# Side-chain recognition at the surface of a DinB-like protein

The target was a bacterial DinB-like domain-containing protein, and the binder was a 63-residue minibinder.

Target sequence: MNTLLKYIIEELKNIQNGKIWIGSSYTSKLNSIDNSLVFKRPIKDMHSIAEIISHLTLWRNEALLKIKTGTGSKTDDCEENWLTNSKLQDKGWDTIKTEYDNTLTELITLLKEKDDSFLKKEYYDTDFKGNYEYSFLLNGMLQHDIYHLGQLGLIIKYLKQ

Starting binder sequence: SELEDFLKKKSHDELVKMAGGFYFDLENFDYEKHPGFYNSIKSMLSSMSREELIEFSKFRLTH

Predicted starting complex, target first:
């Protein structure tokens, strides 16, 4: 039985590409802005769109690693947590966006092979330094997506001003 | 910082309005159809001092 896993997957899909109660999805927001603006910080101390998407991609890849191997490799002080806009420009937006999109596809593929008993299994969290259930990880991904969705909406608003 | 200077120029009402954007789309949320959620968030943010709103918004915009 994988009813809970299916529910979590559908919510992740909806936040990124679908319909959610609090507003528009990541894809809808990203389509609303000219791609020439994705490396611009609307105010010097704020993040750019590219920085937010790269940050989300890092932690989704860490979640994938935790699911595949039972442990992660990064803590929140790693360089990759917030790559510089210079490095992100060198990488290019098409690559950044493709890598981000691929994380959800890969997550769906990994979780299709599992049932709800997986949610009670544990991984070691290198960042929080302890063992946690996969339910904590997957719910954390939902929370993290919603947190940065609000941030992204405000960044886009100030880029258009 | 530039962000702090930007926030310090805003009134309390302007800070509350902006910070609502952390919880719902300022442009796309149908607050007339969902007044309970909208009013709860506005009430919570309005109860914060101007200084608290600035620090909260700085954290939410940089982390």
């Amino acid at each position: 039985m994988n009813t809970l896993l299916k529910y979590i997957i559908e919510e992740l899909k909806n936040i990124q590409n679908g319909k959610i109660w609090i507003g528009s999805s990541y894809t809808s927001k990203l389509n609303s802005i000219d791609n020439s603006l994705v490396f611009k910080r609307p105010i010097k101390d704020m993040h750019s769109i590219a920085e937010i998407i790269s940050h989300l991609t890092l932690w989704r890849n860490e979640a994938l690693l935790k699911i595949k191997t039972g442990t992660g490799s990064k803590t929140d002080d790693c360089e990759e947590n917030w790559l510089t806009n210079s490095k992100l420009q060198d990488k290019g937006w098409d690559t950044i966006k493709t890598e981000y999109d691929n994380t959800l596809t890969e997550l769906i593929t990994l979780l299709k092979e599992k049932d709800d008993s997986f949610l009670k299994k544990e991984y070691y969290d290198t960042d929080f330094k302890g063992n946690y259930e996969y339910s904590f990880l997957l719910n954390g991904m939902l929370q993290h997506d919603i947190y940065h969705l609000g941030q992204l909406g405000l960044i886009i608003k100030y880029l258009k001003q | 910082s530039e962000l702090e200077d930007f926030l310090k120029k805003k009134s309390h009402d302007e800070l509350v309005k902006m910070a609502g954007g952390f919880y719902f789309d300022l442009e796309n949320f149908d607050y007339e159809k969902h007044p309970g959620f909208y009013n709860s968030i506005k009430s919570m943010l309005s109860s914060m001092s101007r200084e608290e709103l600035i620090e909260f918004s700085k954290f939410r915009l940089t982390h």

The site combined a helical face of the target, from Tyr147 to Tyr158, with loops that included Trp21 to Ser24 and Ile43 to His47. All structures and effects on binding were computed, not measured. Each design was compared with its parent, the best design up to that point.

## 1. Binder position 59

Isoleucine was put in place of Phe59, a helical residue that only grazed target Tyr147. Predicted binding was far worse than the parent's, and the binder could not be placed reliably. The marginal contact did not explain this, although a β-branched side chain may have suited the helix poorly.

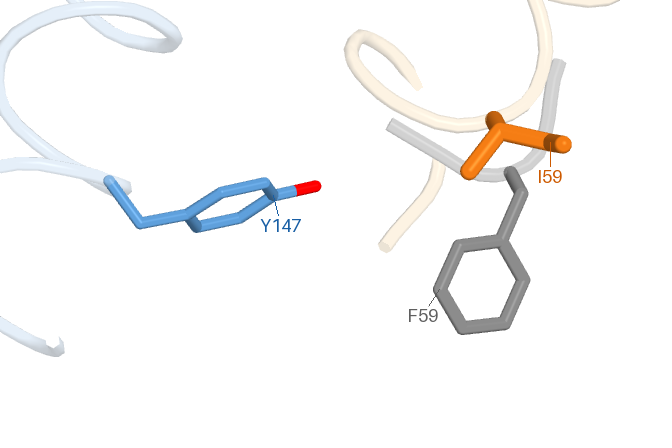
Isoleucine in place of binder Phe59 near target Tyr147, with the old side chain gray, the new one orange and target residues blue. The close-ups each come from a single predicted structure, whose polar contacts are dashed; the text counts only contacts that most of the models share.

## 2. Binder position 61

Glutamine was put in place of Leu61, which rested against target Met46 and Leu154. The mutation appeared detrimental to predicted binding. Gln61 kept Met46 and made a backbone hydrogen bond to target Gln151, but lost Leu154. A polar amide was probably a poor match for these nonpolar neighbors.

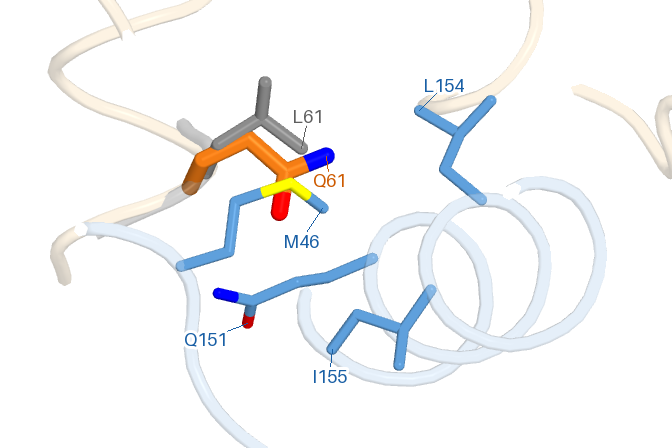
Glutamine in place of binder Leu61, with target Met46, Gln151, Leu154 and Ile155.

## 3. Binder position 59

Tyrosine was put in place of Phe59, at the edge of target Tyr147. The change seemed neutral in the model, and the parent was kept. The contact stayed marginal, suggesting that an aromatic ring served equally well with or without a hydroxyl.

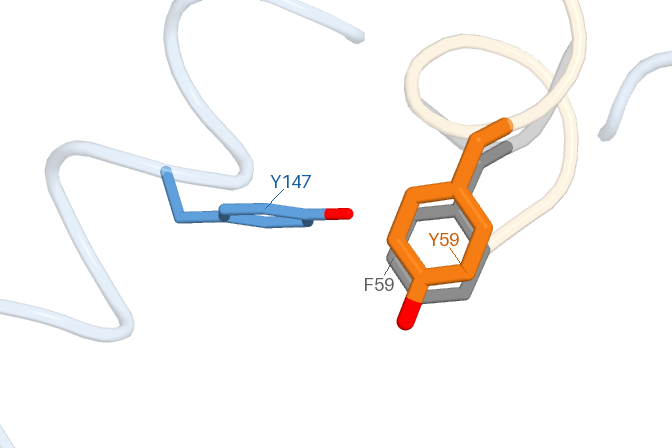
Tyrosine in place of binder Phe59, beside target Tyr147.

## 4. Binder position 61

Phenylalanine was put in place of Leu61, against target Met46 and Leu154. Predicted binding was far better, and this design became the parent. Phe61 kept both partners, while binder Phe6 gained target Met46, binder Phe29 gained target Trp21, and binder Leu3 lost target Ile43. The larger ring probably filled the hydrophobic patch more completely.

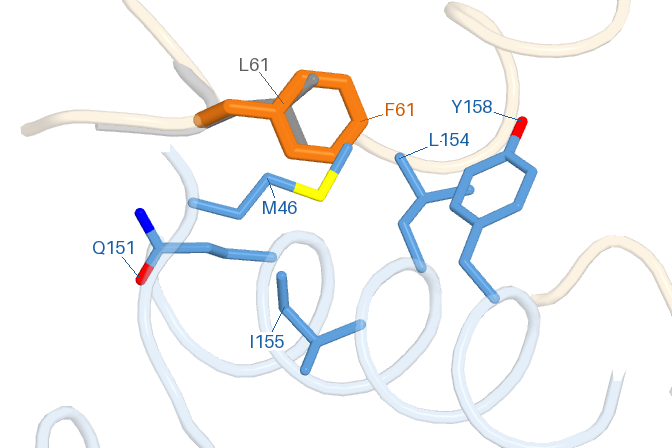
Phenylalanine in place of binder Leu61, with target Met46, Gln151, Leu154, Ile155 and Tyr158.

## 5. Binder position 3

Valine was put in place of Leu3, which lay against target Asp45 and Met46 and hydrogen-bonded to Asp45 through its backbone. The mutation appeared highly detrimental to computed binding. Val3 kept Asp45 but exchanged Met46 for Ile43, and binder Arg60 lost its bond to the backbone of target Tyr147. Valine may have been too short to reach the methionine.

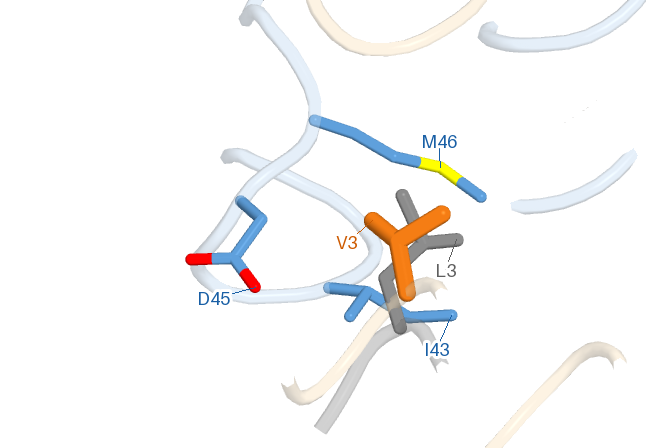
Valine in place of binder Leu3, with target Ile43, Asp45 and Met46.

## 6. Binder position 3

Asparagine was put in place of the same Leu3, next to target Asp45 and Met46. This seemed to hurt modelled binding severely, and no dependable arrangement emerged. Taken with valine, the result suggested a need for both leucine's reach and its nonpolar character.

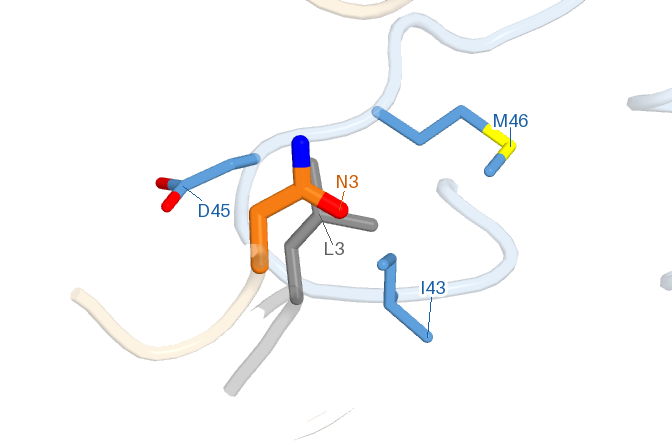
Asparagine in place of binder Leu3, with target Ile43, Asp45 and Met46.

## 7. Binder positions 2, 22 and 23

This design had alanine in place of Glu2, tyrosine in place of Phe22 and leucine in place of Tyr23. On the target, Glu2 had contacted Ile43, Lys44 and Asp45, Phe22 had met Leu154, and Tyr23 had brushed Ile22. Predicted binding fell far below the parent's. The complex became uncertain, and no single mutation could be blamed.

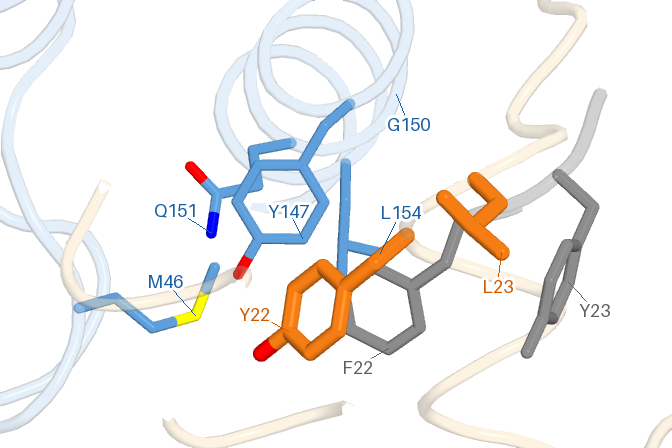
Tyrosine and leucine in place of binder Phe22 and Tyr23, with target Met46, Tyr147, Gly150, Gln151 and Leu154.

## 8. Binder position 60

Glutamine was put in place of Arg60, which lay along target Tyr147, hydrogen-bonded to its backbone, and bonded through its own backbone to target Gln151. The mutation appeared very damaging to predicted binding, leaving no reliable placement. Shorter and uncharged, glutamine probably could not reproduce arginine's combination of packing and hydrogen bonding.

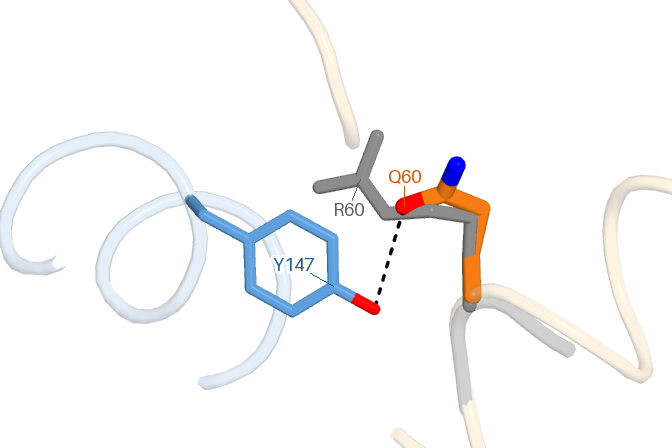
Glutamine in place of binder Arg60, beside target Tyr147.

## 9. Binder position 10

Arginine was put in place of Lys10, a loop residue that skimmed target Tyr158. It seemed to hurt computed binding. Arg10 found no lasting partner, and binder Phe6 lost target Met46, although binder Phe22 gained target Gln151. The bulkier tip may have disturbed nearby packing despite conserving the charge.

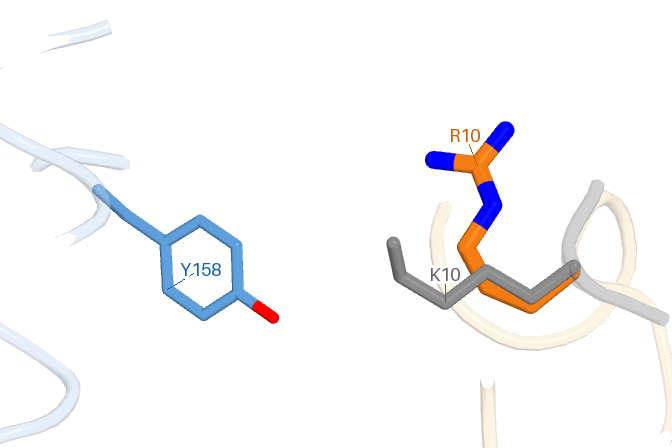
Arginine in place of binder Lys10, near target Tyr158.

## 10. Binder positions 2, 21 and 63

This design had leucine in place of Glu2, tyrosine in place of Gly21 and asparagine in place of His63. Glu2 had engaged target Ile43 to Asp45, Gly21 had grazed target Gly150 and Leu154, and His63 had lightly touched target His47, Tyr147 and their neighbors. Predicted binding was far worse than the parent's, with no credible binding geometry. Crowding at position 21 was plausible, but the mutations were not separated.

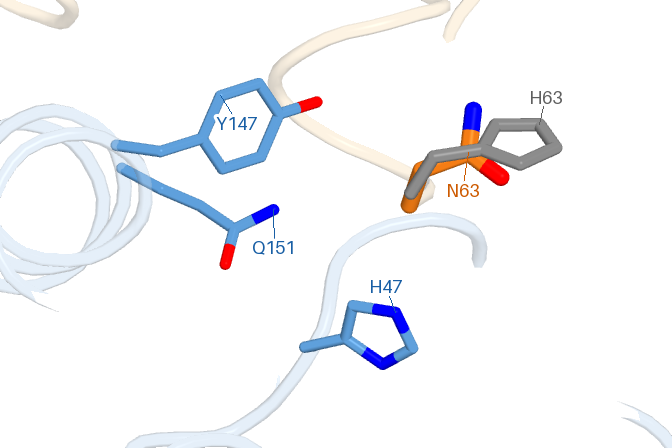
Asparagine in place of binder His63, laid onto the parent's pose, with target His47, Tyr147 and Gln151.

## 11. Binder position 24

Tyrosine was put in place of Phe24, a loop residue in slight contact with target Ile22. The mutation appeared beneficial to predicted binding and was carried forward. Its own contact remained slight, but binder Phe37 now also reached Ile22, so the benefit may have been indirect.

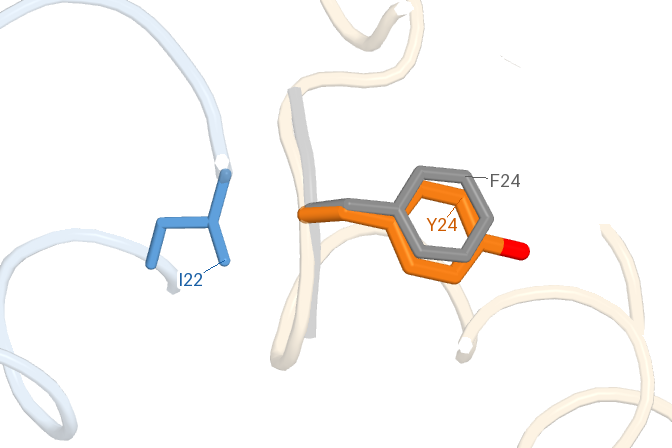
Tyrosine in place of binder Phe24, beside target Ile22.

## 12. Binder position 27

Aspartate was put in place of Glu27, which had no persistent target partner. The change seemed neutral for modelled binding and was not adopted. Asp27 formed a salt bridge with target Lys157, while binder Met18 lost target Tyr158. The two effects may have cancelled, and exposed salt bridges often add little.

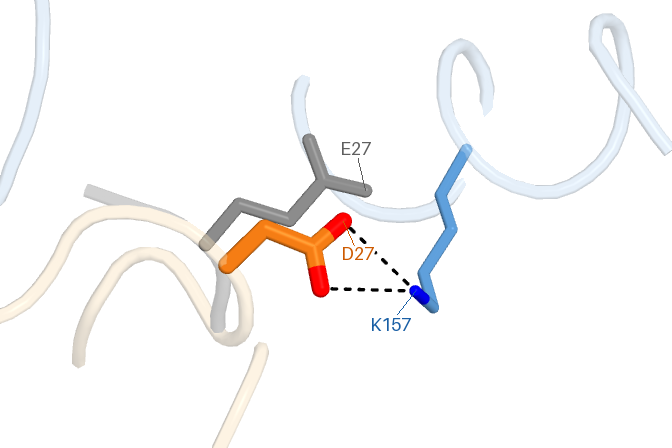
Aspartate in place of binder Glu27, with target Lys157.

## 13. Binder position 59

Tyrosine was put in place of Phe59, still at the margin of target Tyr147, now in the Tyr24 parent. Predicted binding was on par with that parent, which was retained. The hydroxyl again found no new target partner.

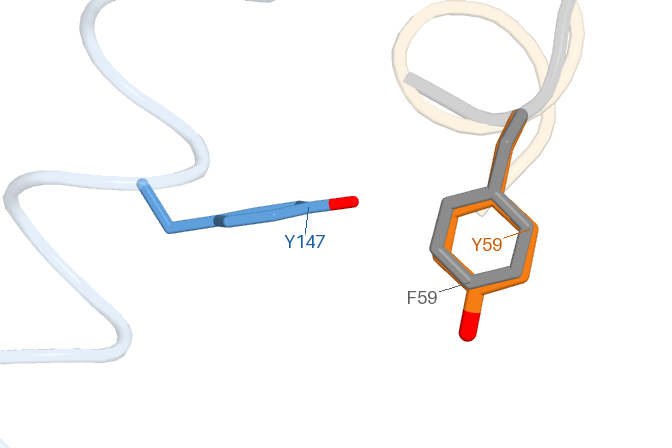
Tyrosine in place of binder Phe59, near target Tyr147.

## 14. Binder positions 24, 60 and 61

This design had tryptophan in place of Tyr24, glutamate in place of Arg60 and tryptophan in place of Phe61. On the target, the old residues had respectively grazed Ile22, bonded to Tyr147 and Gln151, and covered Met46 and Leu154. The combination appeared strongly detrimental to predicted binding, and the binder's position was unresolved. Losing arginine was a likely contributor, given design 8, but either tryptophan could also have interfered.

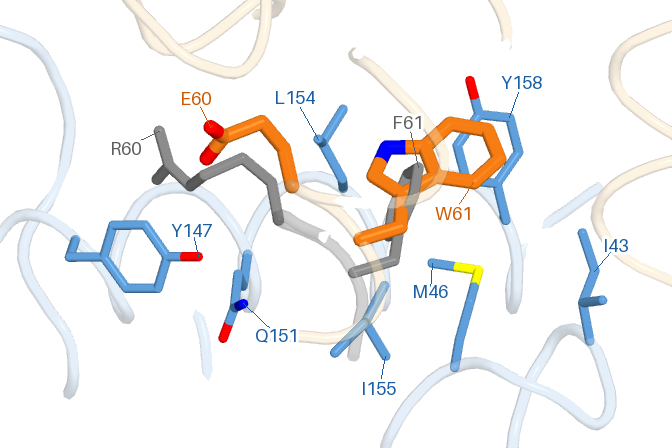
Glutamate and tryptophan in place of binder Arg60 and Phe61, with target Ile43, Met46, Tyr147, Gln151, Leu154, Ile155 and Tyr158.

## 15. Binder position 22

Asparagine was put in place of Phe22, which leaned on target Leu154. This seemed to hurt computed binding badly, and no trustworthy complex resulted. A small polar group probably could not replace the ring's hydrophobic cover.

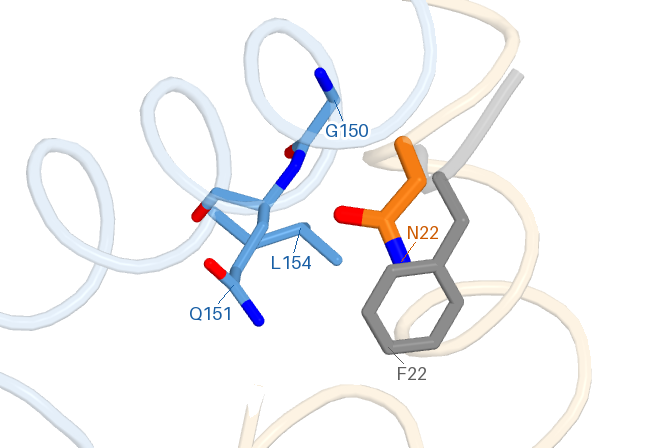
Asparagine in place of binder Phe22, laid onto the parent's pose, with target Gly150, Gln151 and Leu154.

## 16. Binder position 25

Methionine was put in place of Asp25. On the target, this aspartate shared a backbone hydrogen bond with Ile22, lay against Gly23, bonded to the side chain and backbone of Ser24, and formed a salt bridge with Lys29. Predicted binding was far worse than the parent's. Met25 instead touched target Ile22, Leu149 and Gly150, and binder Asn28 picked up Ser24. These contacts apparently could not repay the loss of the polar network.

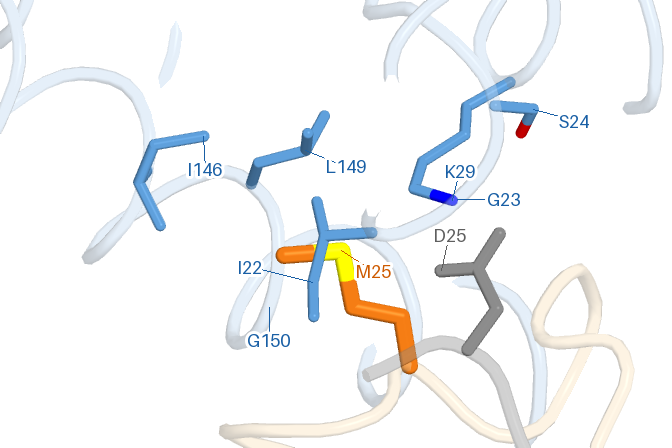
Methionine in place of binder Asp25, with target Ile22, Gly23, Ser24, Lys29, Ile146, Leu149 and Gly150.

## 17. Binder position 25

Valine was put in place of Asp25, the partner of target Ile22 to Ser24 and Lys29. The mutation appeared severely detrimental to modelled binding, and the binder could not be positioned with confidence. Both long and short nonpolar replacements had thus fared poorly, pointing to the carboxylate's importance.

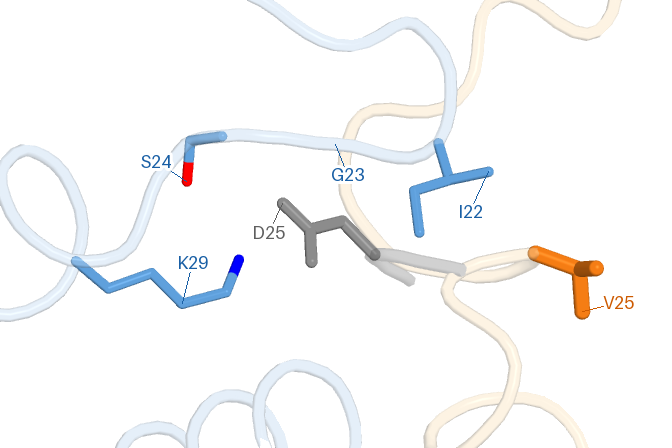
Valine in place of binder Asp25, laid onto the parent's pose, with target Ile22, Gly23, Ser24 and Lys29.

## 18. Binder positions 27, 37 and 59

This design had aspartate in place of Glu27 and tyrosines in place of Phe37 and Phe59. Glu27 had lacked a stable partner, Phe37 had rested on target Trp21 and Ile22, and Phe59 had grazed target Tyr147. The set seemed to help predicted binding and was adopted. Asp27 paired with target Lys157, and both tyrosines kept the earlier contacts. Target Tyr158 gained binder Phe61 and lost binder Met18. Asp27 and Tyr59 had each been neutral alone, but Tyr37 was never tested singly, so the gain could have come from it or from the combination.

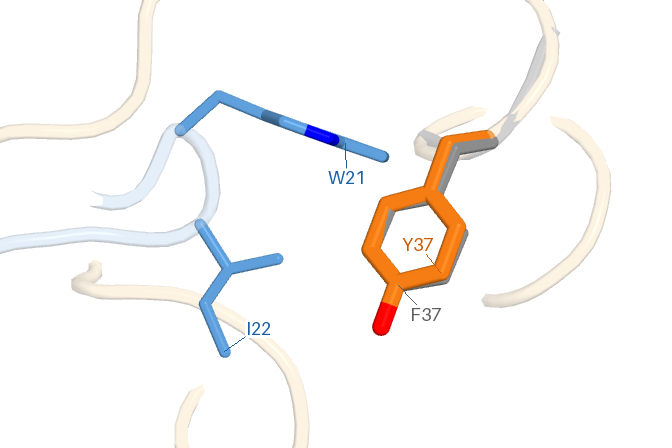
Tyrosine in place of binder Phe37, with target Trp21 and Ile22.

## What the predictions favored

Design 18 was the best overall, with a confidently modelled interface and far better predicted binding than the start. It carried Tyr24, Asp27, Tyr37, Tyr59 and Phe61.

Final binder sequence: SELEDFLKKKSHDELVKMAGGFYYDLDNFDYEKHPGYYNSIKSMLSSMSREELIEFSKYRFTH

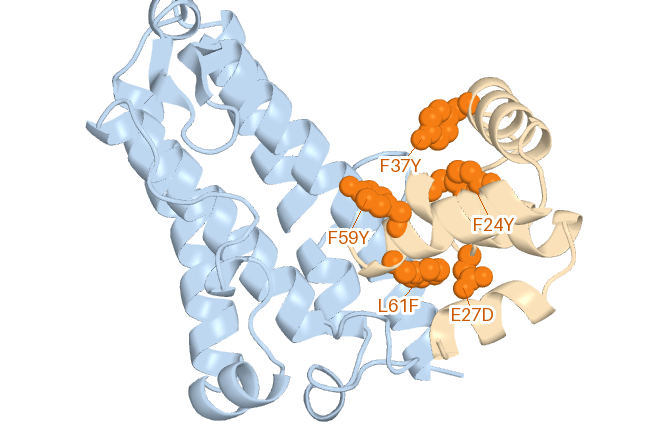
The final complex, with the target pale blue, the binder pale orange and side chains that differ from the start as orange spheres.

The predictions favored hydrophobic cover for target Met46 and Leu154, supplied by binder Leu3, Phe22 and Phe61. They also favored two polar anchors: binder Asp25 for target Ser24 and Lys29, and binder Arg60 for target Tyr147. Aromatic residues lined target Trp21 and Ile22, with tyrosine preferred at binder position 24 and accommodated at 37. Binder position 59 accepted either phenylalanine or tyrosine, while the salt bridge to target Lys157 brought no clear gain alone.

The binder changes to avoid, by these predictions, were polar amides at 3, 22, 60 or 61, nonpolar side chains at 25, valine at 3, isoleucine at 59 and arginine at 10.